Changing an antibody Fv against the effector CFEM8

The target is the CFEM domain of effector CFEM8 from Marssonina brunnea f. sp. multigermtubi.

Target sequence: QSMDGIPTCALQCLAQAVVTGGCEASDQACQCGPAREAITAAATPCLLSACTDAADLATAASVGNGMCDKYKMGGDDAAPSPSVNTPAAAAPYPT

Starting Fv, numbered sequentially along each chain: VH: EVQLVQSGAEVKKPGASVKVSCKASGYTSNSLAQHWVRQAPGQGLEWIGGILLIFGGAYYRRKFQGRVTMTADTSTSTVYMELSSLRSEDTAVYYCARRDYDEGGGRFGMGYWGQGTLVTVSS VL: DVQVTQSPSSLSASVGDRVTITCRSSQSVKKTDGKYLLSWYLHKPGKAPQLLIYDASTRASGVPDRFSGSGSGTDFTLTISSLQPEDFATYYCLQTYEVPLTFGQGTKVEIK

The two are predicted to dock like this:
Amino acid sequence: QSMDGIPTCALQCLAQAVVTGGCEASDQACQCGPAREAITAAATPCLLSACTDAADLATAASVGNGMCDKYKMGGDDAAPSPSVNTPAAAAPYPT
Amino acid sequence: EVQLVQSGAEVKKPGASVKVSCKASGYTSNSLAQHWVRQAPGQGLEWIGGILLIFGGAYYRRKFQGRVTMTADTSTSTVYMELSSLRSEDTAVYYCARRDYDEGGGRFGMGYWGQGTLVTVSS
Amino acid sequence: DVQVTQSPSSLSASVGDRVTITCRSSQSVKKTDGKYLLSWYLHKPGKAPQLLIYDASTRASGVPDRFSGSGSGTDFTLTISSLQPEDFATYYCLQTYEVPLTFGQGTKVEIK
Repeated sequence: QSMDGIPTCALQCLAQAVVTGGCEASDQACQCGPAREAITAAATPCLLSACTDAADLATAASVGNGMCDKYKMGGDDAAPSPSVNTPAAAAPYPT
Repeated sequence: EVQLVQSGAEVKKPGASVKVSCKASGYTSNSLAQHWVRQAPGQGLEWIGGILLIFGGAYYRRKFQGRVTMTADTSTSTVYMELSSLRSEDTAVYYCARRDYDEGGGRFGMGYWGQGTLVTVSS
Repeated sequence: DVQVTQSPSSLSASVGDRVTITCRSSQSVKKTDGKYLLSWYLHKPGKAPQLLIYDASTRASGVPDRFSGSGSGTDFTLTISSLQPEDFATYYCLQTYEVPLTFGQGTKVEIK
């Protein structure tokens, strides 16, 4: 829905939370590993308040969970490839 | 149409805990967020916190931090709020609430509310 | 934190009167898409709150057209154009721009 380079509200919340959790936008090992809980906690205020589109929230949850499921299935790959819904494309947002 | 049905009234002593349930039924896309709001006698509405059901995060208003825990059981479509170390000022009607998805994308206020659960804290 | 302040705290009016309730936020609640994260609720004793207005000015489904919302920036108004007996209630505004979500203190509307 917001694929023309305009980030959805949920993707904006997640992109800021990844930085707050201490991960680079393209670092799936960081995002899906020890920082996952910190990222979830950092995104939650934004997702509860500013992000008001239910379909957008559902998409963000599905993409986030699916990304980490794919990363773990890929084994010990140290150089993760972006998924179809890569967070690197979503990370830099105008406010 | 979503219906939120809450557990029944509770009478508790100071220092105890209470756990209120909120079960969702009817048509839903399984709303991702559920909020809790209370109203003490003679007071206005007060937001307690919220939980993201699939995403797994919760956020609590600072005055409740350390005393409130929100959890979800997606297999039964039920969300719980547990409030511990109860005081007399915690006497209130507690509501669960969700945003209204049928208004076409959103900036919705809380369109769906449970019927309320009276919690009375008295010695 | 965003605070919201309602006025008046209470009022008395007759059936048919025009009623105006105001809500002021301590900062803008406008999102980048131009919408305001400010909503209005009706609350009667023994019943759950009922959403009346969202996005500052949009009526929720099933809400009679005598209810309207307006405002921008930090100043918002709920208007009941012709008060009906069933409109006796306490009214609240709510900002959802940021956590903690905050209600106004409420406005009790009493029908003479």

All structures and binding outcomes here are computed predictions, not measurements.

1. What happens with heavy L52Y and light T96H? Heavy L52, in CDR-H2, rests against the helical target residues T44, L47 and L48, while light T96, in CDR-L3, grazes target S49 and A50. Prediction: The design ranks far worse, and the starting Fv remains the parent, the design on which the next changes are made. No reliable pose emerges. Tyrosine may be too bulky for the leucine's place, but its effect cannot be separated from the histidine's.

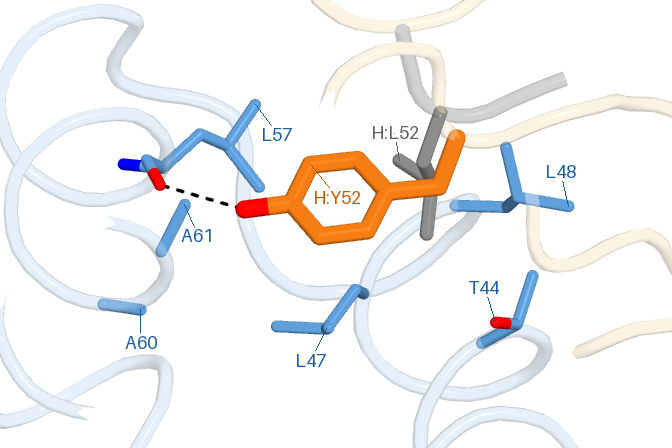
Heavy L52Y, with the old side chain gray, the new one orange, and target T44, L47, L48, L57, A60 and A61 blue. Dashes in these pictures mark polar contacts in a single prediction; only those that persist from model to model count as bonds in the text.

2. How do heavy G57T and A58L fare? Both original CDR-H2 residues brush target T44, and the glycine also brushes target T40. Prediction: The pair ranks far worse than the parent and is dropped. The complex cannot be modelled with confidence. Larger side chains may crowd the target helix or distort the loop.

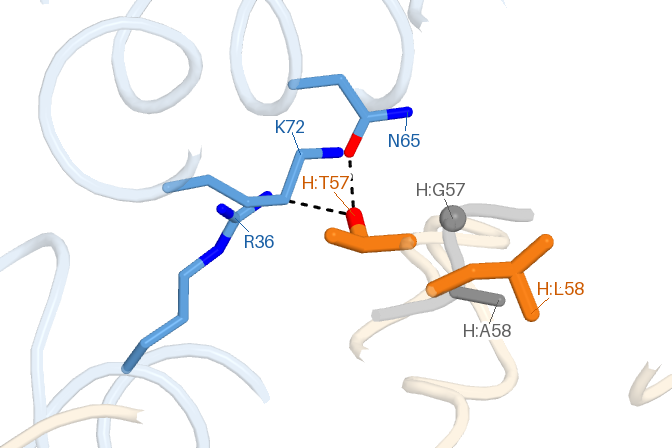
Heavy G57T and A58L with target R36, N65 and K72, the parent overlaid on the new pose.

3. What follows from heavy A33L, R99T and G106N with light T96S? Heavy R99, in CDR-H3, hydrogen-bonds to the backbone of target L48, S49 and C51. Heavy A33 grazes target L48, light T96 grazes target S49 and A50, and heavy G106 has no lasting contact. Prediction: A far worse ranking leaves the parent in place. The pose is uncertain. Threonine is probably too short to replace arginine's backbone bonds, though any of these changes could contribute.

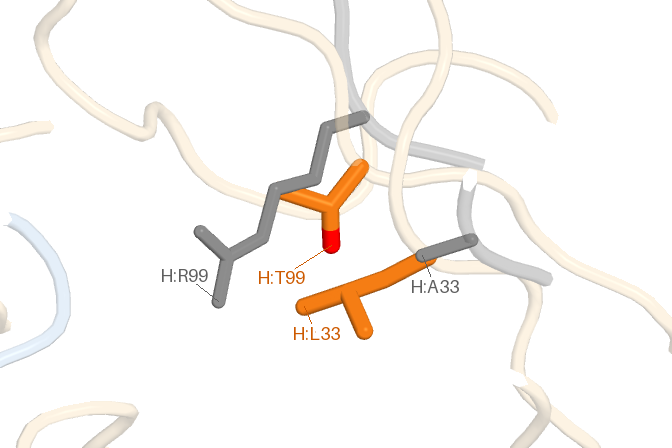
Heavy R99T and A33L, the parent overlaid on the new pose, with no target residue near enough to draw.

4. What do heavy Y101F and D102S do in CDR-H3? The tyrosine lies against target A54, and the aspartate has no consistent partner. Prediction: The design ranks about the same and is not kept. In a shifted pose, heavy F101 meets target D53 and A54, heavy R99 hydrogen-bonds to target T52, and the backbones of heavy G105 and G106 bond to target D53. The tyrosine's hydroxyl appears dispensable in this pairing.

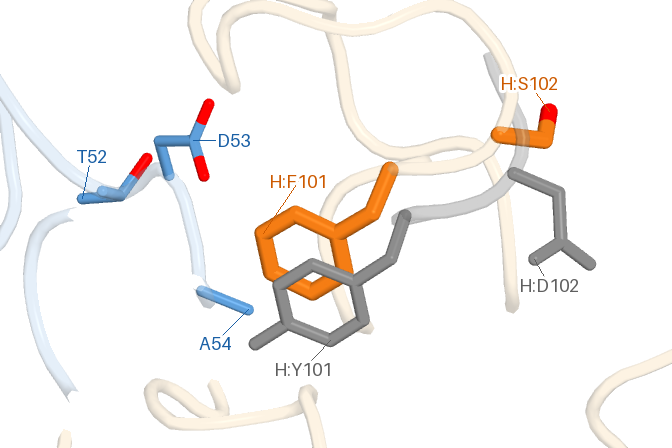
Heavy Y101F and D102S beside target T52, D53 and A54.

5. Where do heavy F55N and G106Y leave the design? Heavy F55, in CDR-H2, sits against target L14, T40, A43 and L47, while heavy G106 makes no steady contact. Prediction: It ranks far worse, so the parent stays. No dependable pose is found. Polar asparagine would plausibly suit this largely nonpolar patch poorly, although replacing glycine could also disturb CDR-H3.

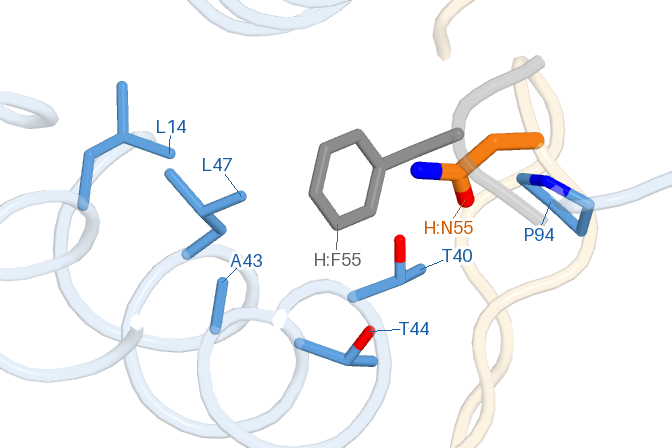
Heavy F55N with target L14, T40, A43, T44, L47 and P94.

6. What is the effect of heavy F108N alone? This CDR-H3 phenylalanine only skims target T52, a loop residue. Prediction: The ranking is essentially unchanged, and the parent is retained. Heavy N108 hydrogen-bonds to target T52, and the pose moves, adding contacts with target A89, A90 and P92. Meanwhile heavy H35 loses target L48, heavy F55 loses target A43, and heavy R99 loses its bond to target S49. The gains and losses may cancel.

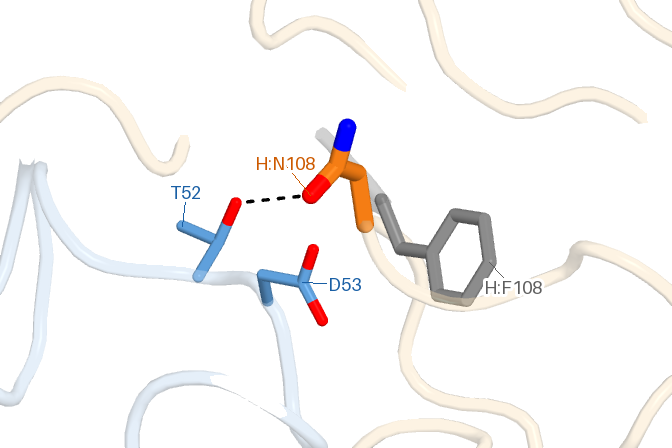
Heavy F108N beside target T52 and D53.

7. How does heavy L32A compare? This CDR-H1 leucine leans on the helical target residues L57 and A58. Prediction: It ranks about level with the parent and is not carried forward. The alanine just reaches target A54 and L57. Heavy F55 trades target L14, T40 and A43 for A89, heavy Y101 gains target A55, and heavy T74 gains target V84. These contacts may make up for the shorter side chain.

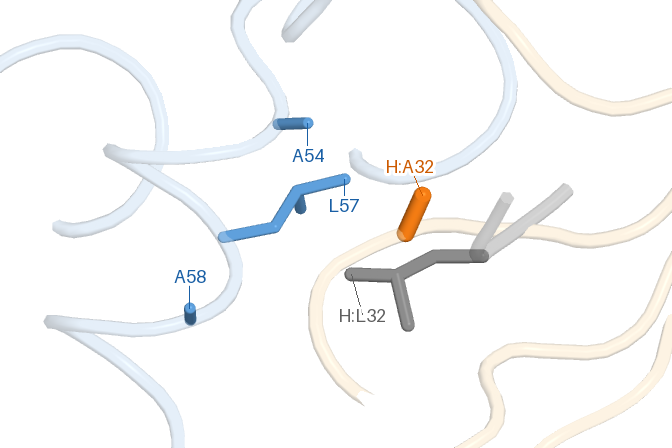
Heavy L32A with target A54, L57 and A58.

8. What comes of light Y97F and V99I in CDR-L3? The tyrosine lightly touches target S49 and A50, and the valine rests on target P45. Prediction: The pair ranks worse and is discarded. Both changes are chemically conservative, and without a trustworthy pose, contacts cannot explain the decline.

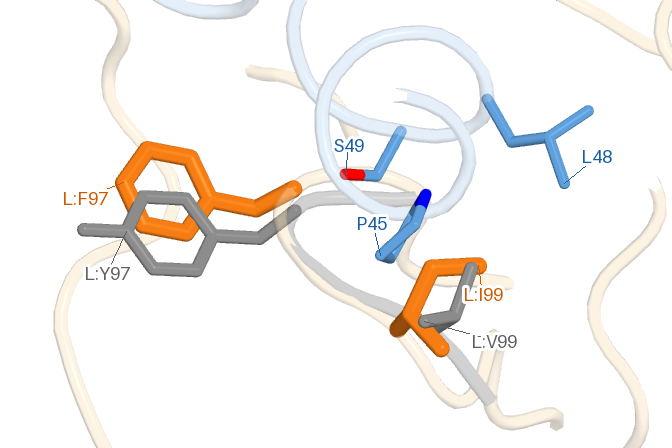
Light V99I and Y97F near target P45, L48 and S49.

9. What happens with heavy F55M and Y59A? Heavy F55 contacts target L14, T40, A43 and L47, and heavy Y59, also in CDR-H2, lies on target P45. Prediction: The design ranks slightly better and becomes the parent. Heavy M55 settles against target L47 and A61, heavy A59 still reaches target P45, and heavy R107 gains contact with target T52. Flexible, nonpolar methionine may suit this surface in a way the asparagine of round 5 does not, but neither change is tested alone.

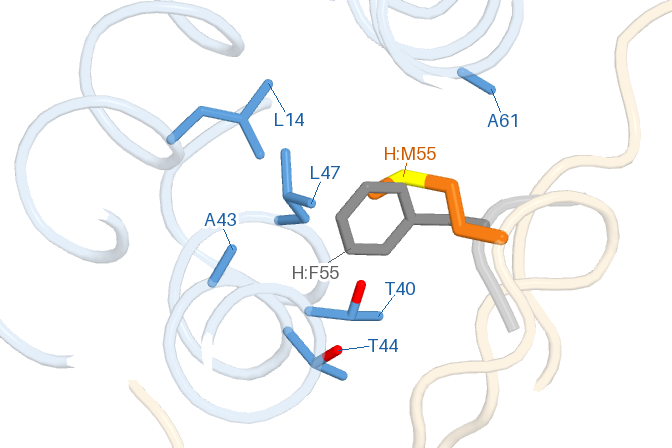
Heavy F55M with target L14, T40, A43, T44, L47 and A61.

10. How does heavy G105A fare? This CDR-H3 glycine grazes target T52 and A54. Prediction: It ranks better and is carried forward. The alanine has no steady target contact itself. Heavy R99 now bonds to the backbone of target C51 and T52, giving up S49. Heavy Y101 exchanges target L57 for A58, and heavy R107 leaves target T52. The benefit seems indirect, perhaps because alanine restricts the loop's shape and repositions its neighbours.

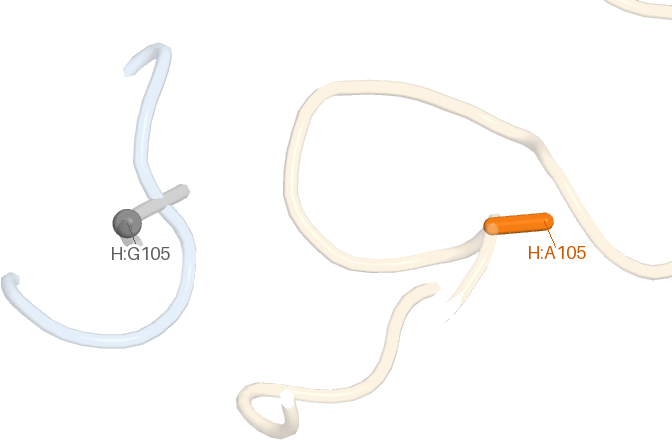
Heavy G105A, the parent overlaid on the new pose, with no target residue near enough to draw.

11. What follows from heavy L53P, M55F and A59Y with light L101W? Heavy L53 has no lasting contact, heavy M55 meets target L47 and A61, heavy A59 meets target P45, and light L101 brushes target S49. The changes at heavy 55 and 59 undo round 9. Prediction: A better ranking makes this the new parent. The pose shifts, with heavy F55 covering target L47, L57, A60 and A61, heavy Y59 on target P45, and heavy P53 without a steady partner. Light W101 and the light T96 backbone hydrogen-bond to target S49, while light D33 and K35 replace light D55 at target T52. Tryptophan's ring NH can donate a hydrogen bond that leucine's side chain cannot, and proline may stiffen CDR-H2, but the credit belongs to the set.

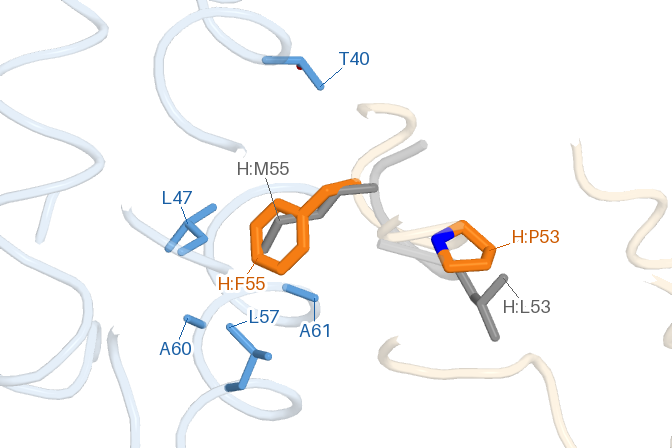
Heavy M55F and L53P with target T40, L47, L57, A60 and A61.

12. What do heavy A58T and Y101L do together? Heavy A58 skims target T44, and heavy Y101 lies across target A54, A55 and A58. Prediction: They rank worse, and the parent stands. Heavy T58 still skims target T44, but heavy L101 only grazes target A54. As the pose moves, heavy S31 takes over target L57 and A58 from heavy L32, and heavy F55 loses target L47. A flat ring may cover the alanine-rich helix better than leucine, consistent with round 4, though the threonine could also be responsible.

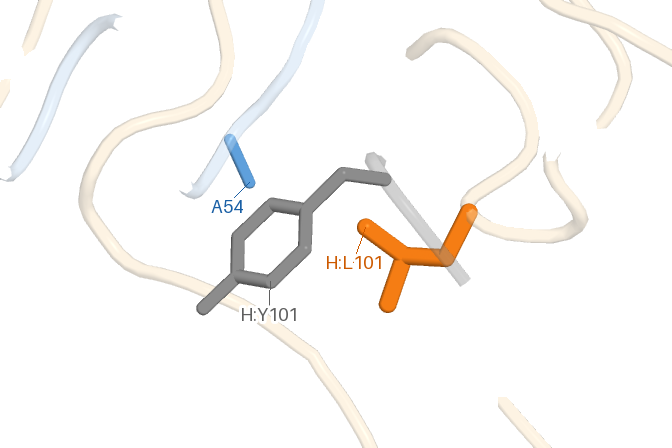
Heavy Y101L near target A54, the parent overlaid on the new pose.

13. Where do heavy L32Y and light K31R leave the design? Heavy L32 rests on target A54, L57 and A58, and light K31, in CDR-L1, just reaches target S49. Prediction: It ranks slightly worse and is set aside. In an altered pose, heavy Y32 keeps only target A54. Light R31 hydrogen-bonds to target T52 and the A50 backbone, but heavy R99 loses its bonds to target C51 and T52. The new bonds may not quite repay what the rearrangement costs.

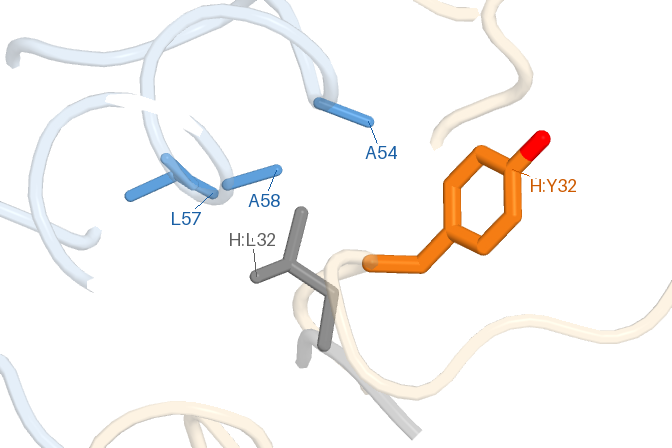
Heavy L32Y with target A54, L57 and A58.

14. What is the effect of heavy N30S? This CDR-H1 asparagine has no consistent contact with the target. Prediction: The change ranks far worse and is dropped. The serine touches target A58 and T95, but the pose shifts: heavy L32 loses target A54, heavy F55 loses target L57, and heavy R99 loses its bond to target C51. Asparagine may support the loop's shape, although the contacts do not explain so large a fall.

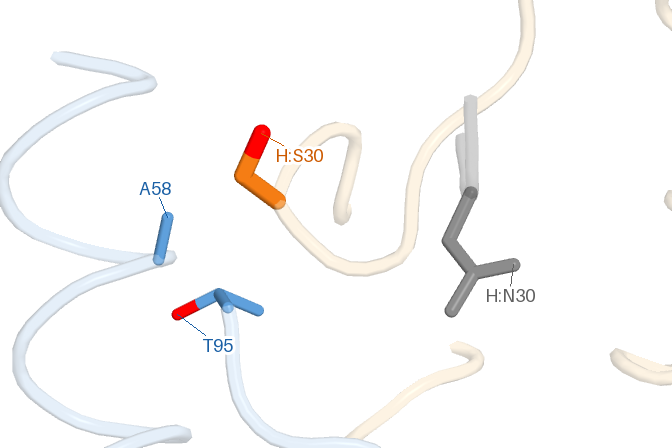
Heavy N30S with target A58 and T95, the parent overlaid on the new pose.

15. How does heavy A58N compare? The alanine makes only glancing contact with target T44. Prediction: It ranks far worse than the parent and is not kept. The asparagine likewise only brushes target T44, yet the pose moves. Heavy S31 engages target A54 and A58, heavy L32 loses target L57 and A58, and heavy R99 loses its bond to target C51. Together with rounds 2 and 12, this isolated change suggests that heavy position 58 needs to stay small.

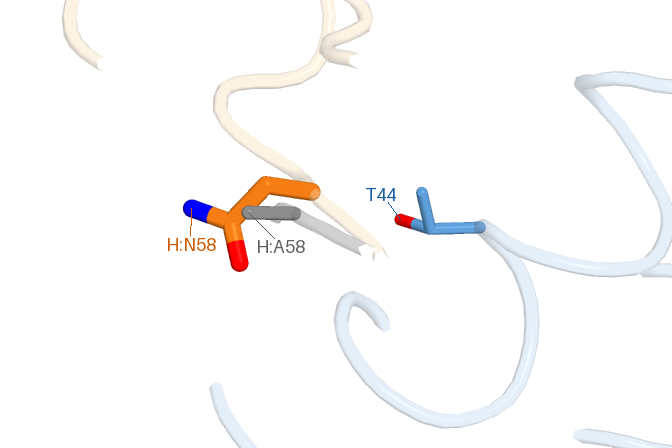
Heavy A58N beside target T44.

The best design comes from round 11 and differs from the start by heavy L53P, heavy G105A and light L101W. It ranks far better than the start in predicted binding, and its interface is modelled with moderate confidence.

Final sequence: VH: EVQLVQSGAEVKKPGASVKVSCKASGYTSNSLAQHWVRQAPGQGLEWIGGILPIFGGAYYRRKFQGRVTMTADTSTSTVYMELSSLRSEDTAVYYCARRDYDEGAGRFGMGYWGQGTLVTVSS VL: DVQVTQSPSSLSASVGDRVTITCRSSQSVKKTDGKYLLSWYLHKPGKAPQLLIYDASTRASGVPDRFSGSGSGTDFTLTISSLQPEDFATYYCLQTYEVPWTFGQGTKVEIK

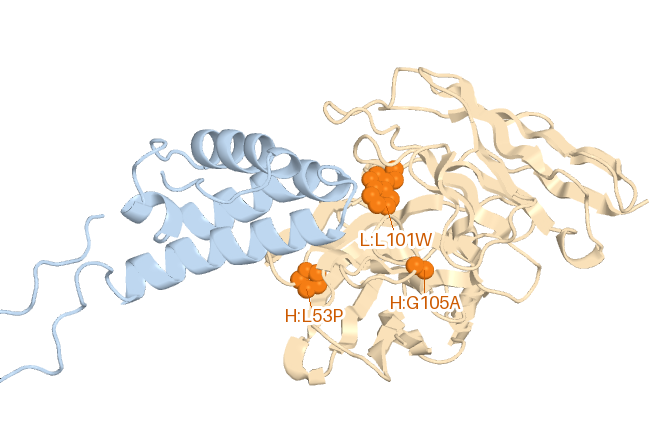
The final complex, with the target pale blue, the binder pale orange, and side chains that differ from the start as orange spheres.

Against this target, the predictions favor nonpolar side chains on the helices: heavy L52 on target T44, L47 and L48, heavy I54 and F55 around target A61, and heavy Y59 and light V99 on target P45. Methionine also appears acceptable at heavy 55. Around target A54 and A58, they favor an aromatic ring at heavy 101 and leucine at heavy 32, where alanine is tolerated in the starting Fv.

Along target S49 to D53, they favor polar partners. Heavy R99 bonds to the backbone of target C51 and T52, heavy R107 forms a salt bridge with target D53, light D33 bonds to target T52, and light W101 bonds to target S49. Among residues with little direct contact, they favor alanine at heavy 58 and 105 and asparagine at heavy 30.

The predictions argue most clearly against heavy N30S and A58N. They also disfavor designs with a bulky heavy 52, a polar heavy 55 or a short heavy 99, though those changes appear only alongside others.